# A minibinder against an HxlR family regulator from Amycolatopsis

Target sequence: MTRPSSQEITAEDAERLRKLHDARQLFGGDWMTAILLALKSGPKHYTELLGMVGTLNHAAAANNWSGRPRVLHASVLTRTLKTMTADRLIIRDQEPGVFPPSVVYSLAPATREALDAMQPLADWVSRHPDIVDQARHRRRDDSDGARRSA

Starting binder, 70 residues: NSADNYAQYLAEMLVDIAERAKSPRYRRAAEKLLERLDNINEDEYDSLFKLAMKFIRRAISEGELFDESQ

Here is the predicted structure of the unmutated complex.
């Protein structure tokens, strides 16, 4: 069997890896996808986001992968929104001249495109429940074993 | 509404102080107030709010937080 080592990684594969790495860096935060989904229906105030992200997190059963419940704290939401605003993934609009400031968050248009681009991966998950269920159970079993042996 | 705007302002200002204040003592105090906010019950909210607002105003008046007309 021929093994031309110079063809194991093409220039196209390297470029794809760089772009997928960038996407992971931008969207890999714990609560980022939930925040994006909460903003999909339109601009939201801070306390609306806090409630909606908590509801989405519970409904998605996202804590099943670790076996531990996840709670969104105000400090974590605030820091995440600050990062997403600084990265220009979301828009923070403050009404001038009033105190306390009235602030709404909304998706940047490019971010809405990114959220839509994630849908095929979600569809893949829906088509492969056995893979996902097996992986989730294995990771929960490993976590329980590590906790007991400590 | 106005209570929502205060909650947002409080959380955002405390995070700004915790991350950007010049004095380590101000940064640590802001982190402790954030921990209290994260673990607060409803009975204590008004007293914590007043304490946090006083702390924020002091941090601004002493130049620990840059005020861009925030």
């Amino acid at each position: 069997m021929t093994r031309p080592s110079s063809q194991e990684i093409t220039a196209e594969d390297a470029e794809r890896l760089r772009k997928l790495h960038d996407a992971r860096q931008l969207f890999g935060g714990d609560w980022m996808t939930a925040i994006l989904l909460a903003l999909k229906s339109g601009p939201k105030h801070y306390t609306e986001l806090l409630g909606m992200v908590g509801t989405l997190n519970h409904a998605a059963a996202a804590n099943n992968w670790s076996g531990r419940p996840r709670v969104l704290h105000a400090s974590v939401l605030t820091r995440t929104l600050k990062t997403m605003t600084a990265d220009r993934l979301i828009i923070r609009d403050q009404e001038p001249g009033v105190f306390p400031p009235s602030v709404v968050y909304s998706l940047a248009p490019a971010t809405r495109e990114a959220l839509d681009a994630m849908q095929p991966l979600a569809d893949w998950v829906s088509r492969h429940p056995d893979i996902v269920d097996q992986a989730r159970h294995r990771r929960r079993d490993d976590s329980d074993g590590a906790r007991r042996s400590a | 509404n106005s209570a929502d705007n205060y909650a947002q302002y409080l959380a955002e200002m405390l995070v700004d102080i915790a991350e950007r204040a010049k004095s380590p003592r101000y940064r640590r105090a802001a982190e402790k107030l954030l921990e209290r906010l994260d673990n607060i019950n409803e009975d204590e909210y008004d007293s914590l709010f007043k304490l946090a607002m006083k702390f924020i105003r002091r941090a601004i008046s002493e130049g620990e937080l840059f005020d861009e007309s925030q």

The site on this HxlR family transcriptional regulator combined helical residues (Tyr46, Thr47, Ala74, Ser75, Thr78, Arg79, Lys82), strand residues (Arg92, Gln94, Val103, Tyr105), and loops carrying His73 and Phe99 to Ser102. The binder's first helix made most of the contacts, while its second met the stretch from His73 to Arg79.

Nothing here was measured: the structures were modelled, and each effect on binding was a computed judgment of the modelled interface. Every step modified the baseline, meaning the best design up to that point.

## Around the target's Tyr46, Thr47 and Phe99

Step 1 put tyrosine in place of the binder's Asp4 and lysine in place of Leu37, and predicted affinity fell sharply. Asp4 had hydrogen-bonded to the target's Thr47, whereas Leu37 had only grazed Ala74. The variant could not be placed reliably, so its contacts were unknown. Trading a small hydrogen-bond acceptor for a bulky ring may have hurt, but so may the new charge.

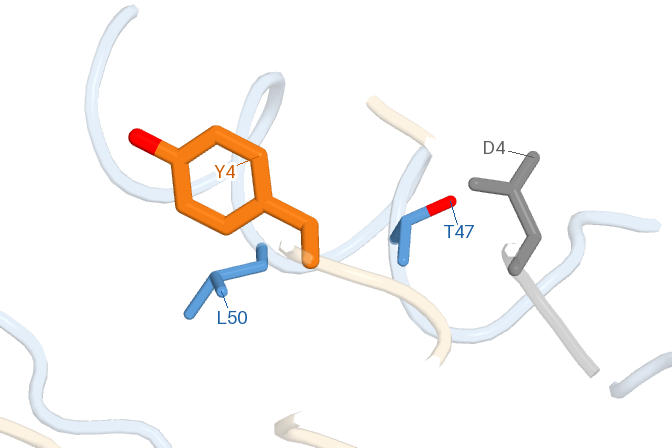
Tyrosine in place of Asp4, laid onto the earlier pose near the target's Thr47 and Leu50, with the old side chain gray, the new one orange and target residues blue. Only one of the repeated predictions is pictured each time, with dashes for its possible hydrogen bonds; a bond that most other predictions lack is treated as absent in the text.

With tryptophan in place of the binder's Tyr9 and valine in place of Leu34, step 2 left predicted affinity about level. The larger ring lay against the target's Phe99 and Pro101, as tyrosine had, while the shorter valine hardly reached Ser75. The binder's Tyr6 lost its contact with Phe99, and Glu31 its salt bridge to Arg79, at no evident net cost. The baseline stayed.

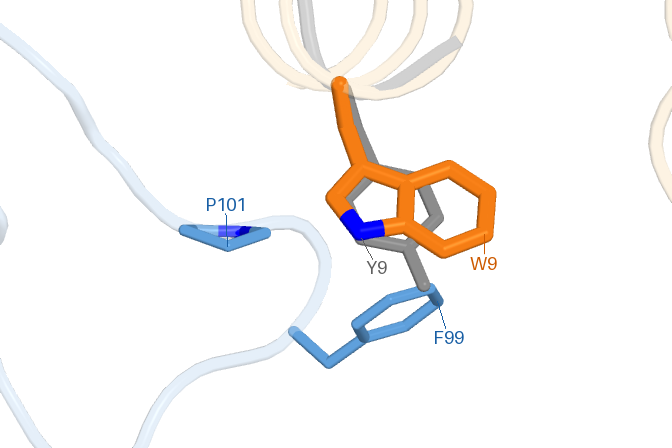
Tryptophan in place of Tyr9, beside the target's Phe99 and Pro101.

Step 3 introduced tryptophan in place of the binder's Gln8 and tyrosine in place of Ala18. Predicted affinity fell steeply. Gln8 had fitted against the target's Tyr46 and Val103, and Ala18 had just brushed Arg79. Either large ring might have crowded the interface, though without a dependable pose this remained a guess.

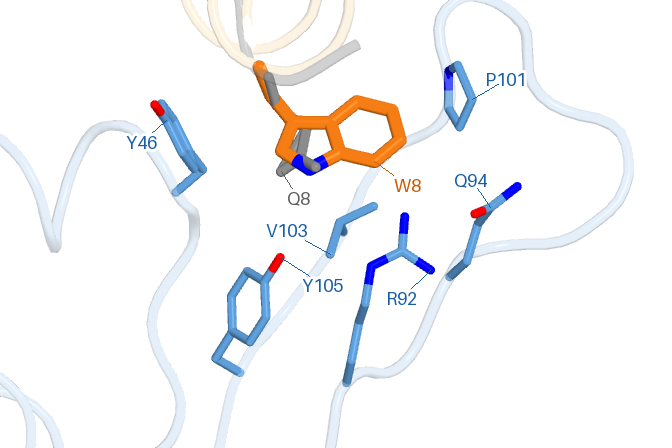
Tryptophan in place of Gln8, among the target's Tyr46, Val103 and Tyr105.

Phenylalanine in place of the binder's Met53, in step 4, made little difference to predicted affinity. This third-helix residue went from skimming the target's Phe99 to resting against it. The binder's Tyr9 also gained Pro100, but Tyr6 lost Phe99, so the changes may have cancelled. The substitution was not kept.

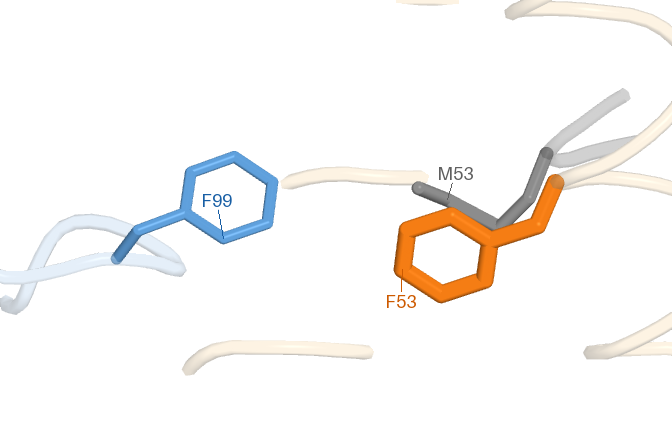
Phenylalanine in place of Met53, next to the target's Phe99.

## The target's His73 to Lys82 stretch and proline loop

Step 5 placed glutamate at the binder's Asp4 and proline at Asp38, and predicted affinity fell. Glu4 kept the hydrogen bond to the target's Thr47 and reached His45, but came near the similarly charged Glu48. Asp38 had hydrogen-bonded to the backbone of Ala74 and Ser75 and to the Ser75 side chain; proline offered only nonpolar contact with Leu50, His73 and Ala74. The binder's Asp16 also lost its salt bridge to Lys82. Repulsion and missing hydrogen bonds were both plausible causes.

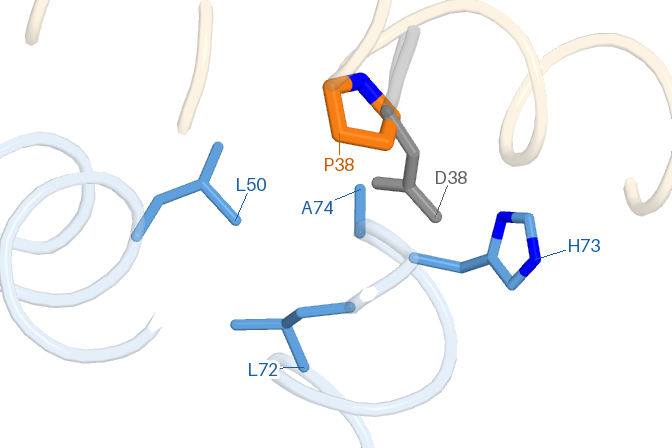
Proline in place of Asp38, with the old binder laid onto the new pose near the target's Leu50, His73 and Ala74.

Histidine in place of the binder's Asn5 and asparagine in place of Val15 lowered predicted affinity in step 6. His5 kept the contacts with the target's Pro100, Pro101 and Ser102. Asn15 stayed against Thr78 and Arg79, adding a hydrogen bond to the latter, but no longer reached Lys82. The binder's Glu31 lost its bridge to Arg79, and new contacts from Glu12 and Met53 evidently did not make up the difference.

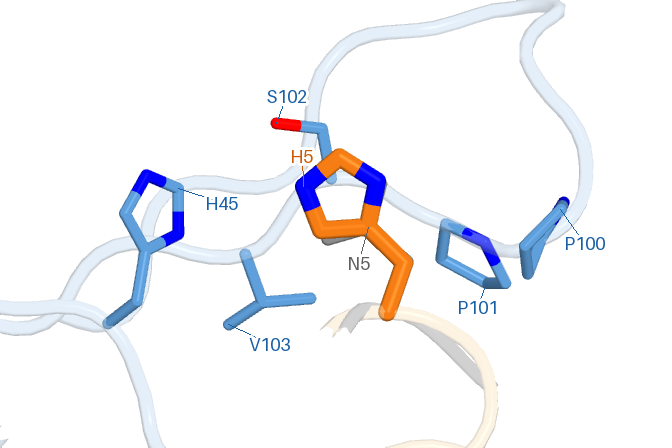
Histidine in place of Asn5, by the target's Pro100, Pro101 and Ser102.

Step 7 made one substitution, serine in place of the binder's Val15, and predicted affinity fell. Valine had nestled against the target's Thr78, Arg79 and Lys82; serine scarcely met the first two, and the binder's Glu31 again lost its bridge. Together with step 6, this suggested that position 15 suited a nonpolar group able to cover the carbon-rich parts of those side chains.

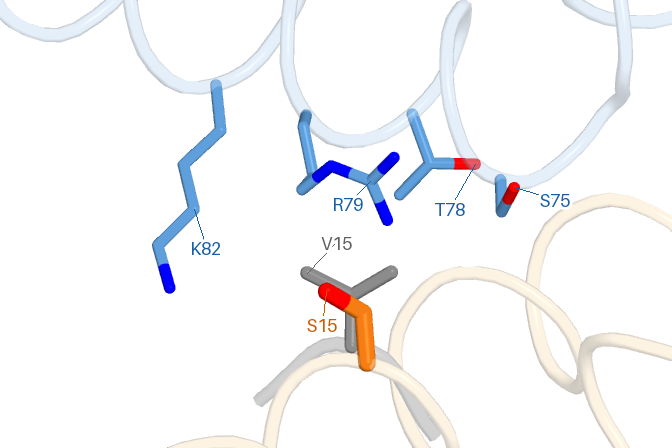
Serine in place of Val15, facing the target's Thr78, Arg79 and Lys82.

In step 8, methionine in place of both Asn5 and Asp38 of the binder brought a large fall in predicted affinity. Met5 touched the same three target loop residues as before. Met38 retained contact with His73 but made none of the hydrogen bonds to Ala74 and Ser75. That loss was the likelier cause, although the two substitutions were not separated.

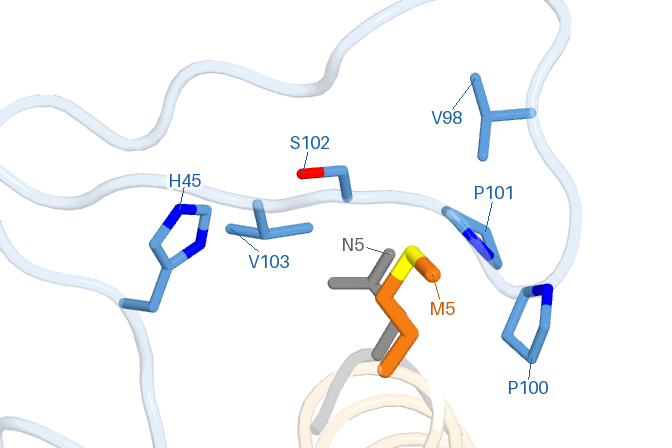
Methionine in place of Asn5, alongside the target's Pro100, Pro101 and Ser102.

Step 9 used threonine in place of the binder's Ser2 and aspartate in place of Tyr9. Predicted affinity fell a long way. Ser2 had made only glancing contact with the target's Pro100, while Tyr9 had covered Phe99 and Pro101. No trustworthy pose emerged, but a short, charged side chain seemed a poor match for those nonpolar rings.

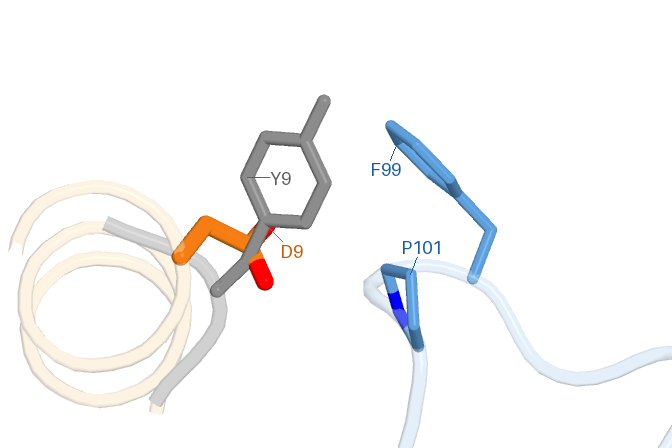
Aspartate in place of Tyr9, near the target's Phe99 and Pro101.

Glycine in place of the binder's Glu19 and glutamate in place of Leu34 made up step 10, in which predicted affinity fell. Glycine gave up a salt bridge to the target's Arg79, and Glu34 formed one instead of leaning on Ser75. The binder's Asp16 and Glu31 lost their bridges too, although Asp4 gained hydrogen bonds to the target's His45 and Thr47 backbone. The thinner charge network, or glycine's tendency to loosen a helix, could have been responsible.

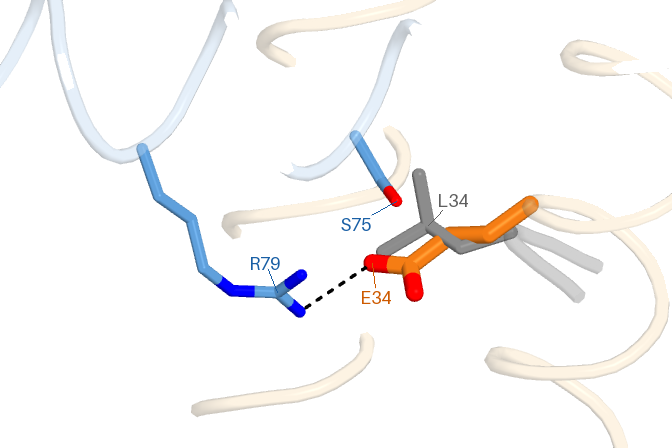
Glutamate in place of Leu34, with the target's Ser75 and Arg79.

## The target's Phe99 loop and the surface near Tyr46 and Ala74

Step 11 put methionine in place of the binder's Tyr6 and glutamate in place of Arg58, and predicted affinity rose. Met6 kept the target's Pro100 but let go of Phe99, which the binder's Phe49 now met. The binder's Asn5 gained a hydrogen bond to the Pro100 backbone, while Asp16 lost its bridge to Lys82. Position 58 had no lasting target contact in either form. A better fit around the loop was possible, but neither substitution could be credited alone. Both entered the baseline.

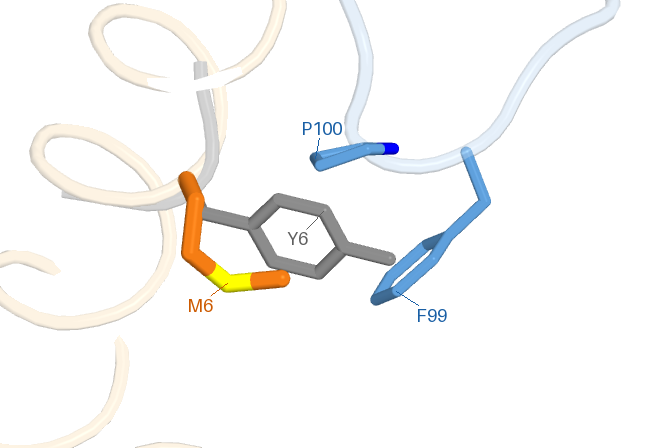
Methionine in place of Tyr6, beside the target's Phe99 and Pro100.

Predicted affinity fell in step 12, with leucine in place of the binder's Glu31 and asparagine in place of Asp38. Leucine could not keep the salt bridge to the target's Arg79. Asn38 held the hydrogen bond to the Ala74 backbone but lost the bond and contact that aspartate made with His73 in this baseline. Two negative charges went at once, and either may have mattered.

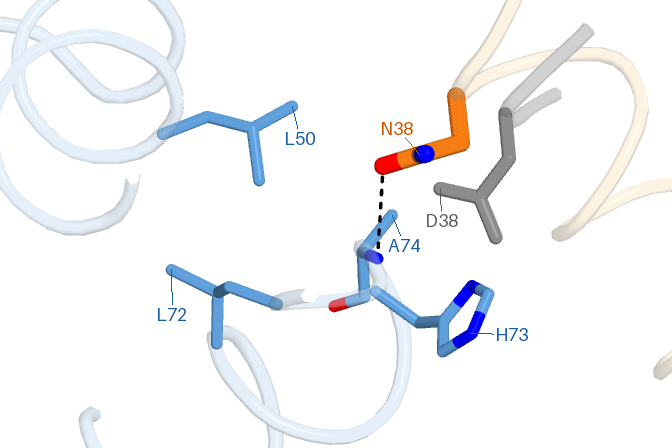
Asparagine in place of Asp38, near the target's His73 and Ala74.

For step 13, leucine in place of the binder's Gln8 and methionine in place of Tyr9 left predicted affinity roughly unchanged. Leu8 still met the target's Tyr46 and Val103, though hydrogen bonds to Tyr105 from both position 8 and the binder's Glu12 disappeared. Met9 lay against Phe99 and Pro100 rather than Phe99 and Pro101, suggesting that nonpolar bulk could stand in for a ring. Neither was carried forward.

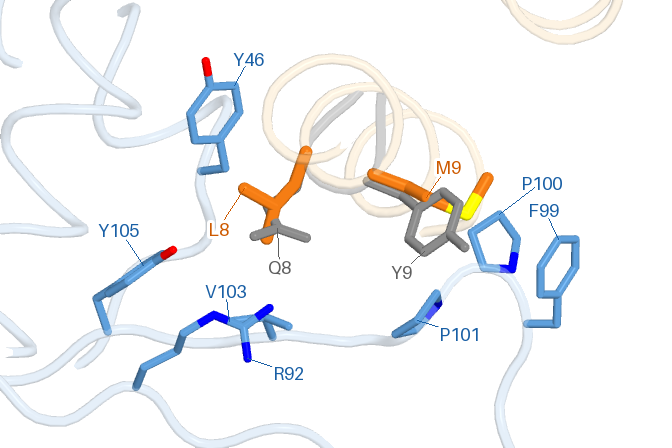
Leucine in place of Gln8 and methionine in place of Tyr9, with the target's Tyr46, Phe99, Pro100, Val103 and Tyr105.

Step 14 tried methionine in place of the binder's Ala11, and predicted affinity rose. Alanine had touched the target's Tyr46; the longer chain reached Ala74, Ser75 and Thr78 instead, probably filling spare room. The binder's Met6 picked up Phe99 as Phe49 lost it, and Asp16 recovered its bridge to Lys82. Asp38 exchanged its His73 hydrogen bond for one to the Ser75 backbone, and Asn5 lost its bond to Pro100. Met11 joined the baseline.

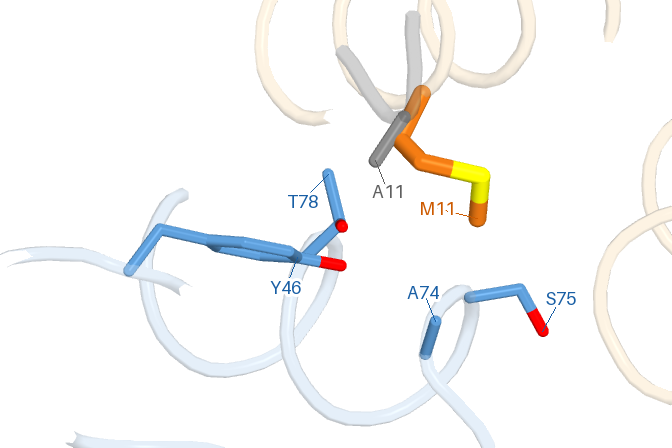
Methionine in place of Ala11, with the target's Tyr46, Ala74, Ser75 and Thr78.

## The target's basic residues and the binder's periphery

With isoleucine in place of the binder's Glu12 and glutamine in place of Glu31, predicted affinity fell heavily in step 15. Glu12 had made a salt bridge to the target's Arg92 and a hydrogen bond to Tyr105; isoleucine made neither, and the binder's Gln8 also lost its Tyr105 bond. Gln31 reduced the Arg79 bridge to a hydrogen bond. Since that bridge had vanished in step 2 without a net penalty, position 12 was the stronger suspect.

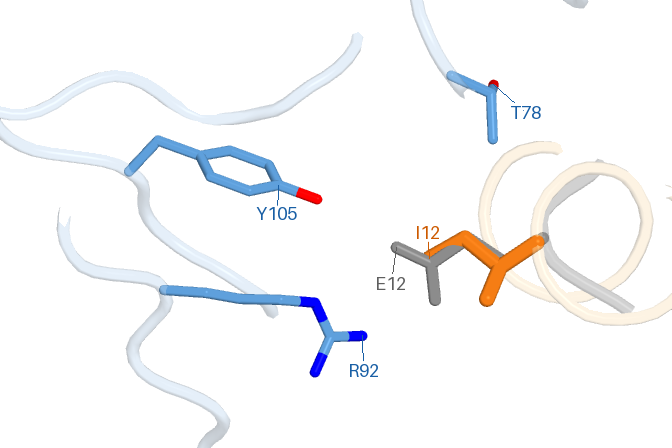
Isoleucine in place of Glu12, near the target's Thr78, Arg92 and Tyr105.

Step 16, isoleucine in place of the binder's Leu51, had no clear effect on predicted affinity. Neither of these similar third-helix side chains engaged the target persistently, and the baseline was retained.

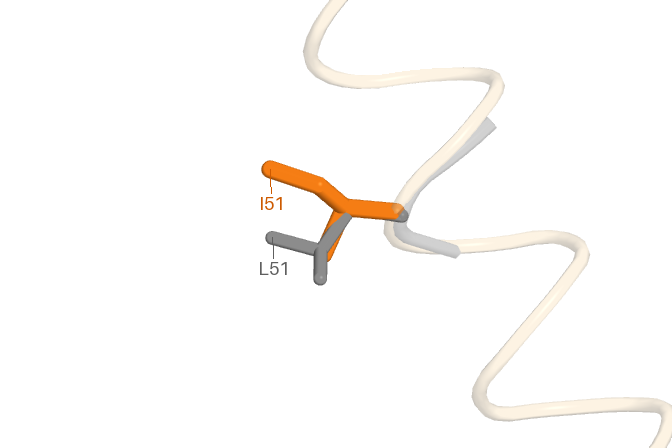
Isoleucine in place of Leu51, with no target residue near enough to draw.

Asparagine in place of the binder's Ser2 and aspartate in place of Arg20 raised predicted affinity in step 17. Asn2 settled more fully against the target's Pro100, while the binder's Asn5 lost Ser102. Arg20 had held no regular contact, but Asp20 formed a salt bridge to Lys82. Reversing the charge beside a basic patch plausibly helped, though its share was not isolated. Both were kept.

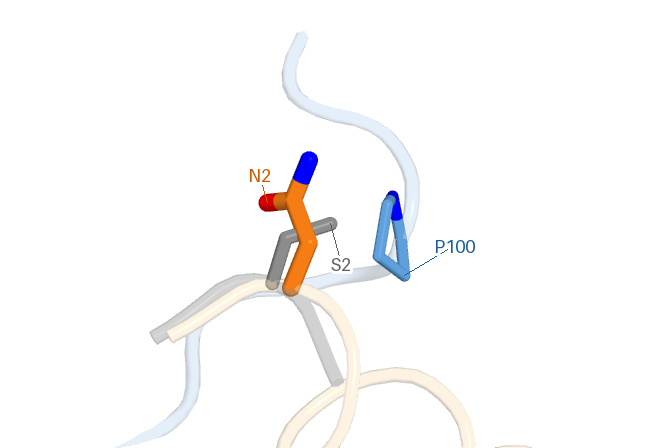
Asparagine in place of Ser2, next to the target's Pro100.

## The resulting complex

Step 17 gave the best design overall, carrying Asn2, Met6, Met11, Asp20 and Glu58. Its predicted affinity was far above that of the start, and its interface was modelled with confidence.

Final binder: NNADNMAQYLMEMLVDIAEDAKSPRYRRAAEKLLERLDNINEDEYDSLFKLAMKFIREAISEGELFDESQ

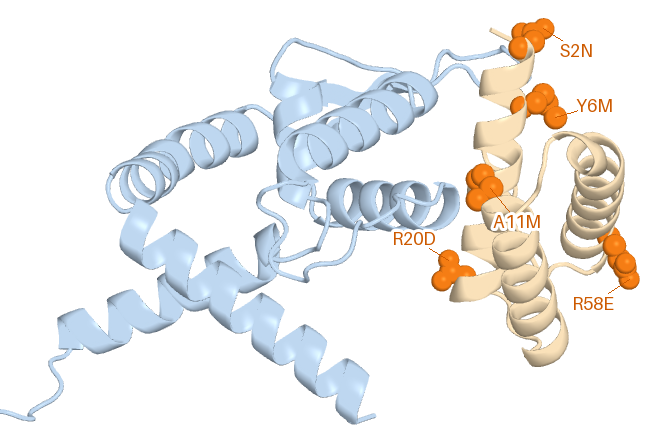
The whole final complex, with the target pale blue, the binder pale orange and side chains that differ from the start as orange spheres.

## What the target wanted from a binder

The predictions favored a first helix with nonpolar contacts flanked by acidic ones. The clearest evidence came from single substitutions: methionine at binder position 11, reaching the target's Ala74, Ser75 and Thr78, and valine at 15, against Thr78 and Arg79. The target's Phe99 to Pro101 loop suited a sizeable, largely nonpolar residue at binder position 9, with Met6 and Asn2 alongside. Glutamine or leucine fitted at 8.

On the polar side, the predictions favored the binder's Glu12 for the target's Arg92 and Tyr105, and Asp16, Glu19, Asp20 and Glu31 for Arg79 and Lys82. They also favored keeping the binder's Asp4 at the target's Thr47, and Asp38 at the Ala74 and Ser75 backbone; every variant that replaced either fared worse, though always with a second substitution present.

The changes to avoid, by these predictions, were a small polar residue at binder position 15 and, on evidence from paired substitutions only, aspartate at 9, large rings at 4, 8 or 18, and loss of the carboxylates at 12 and 38.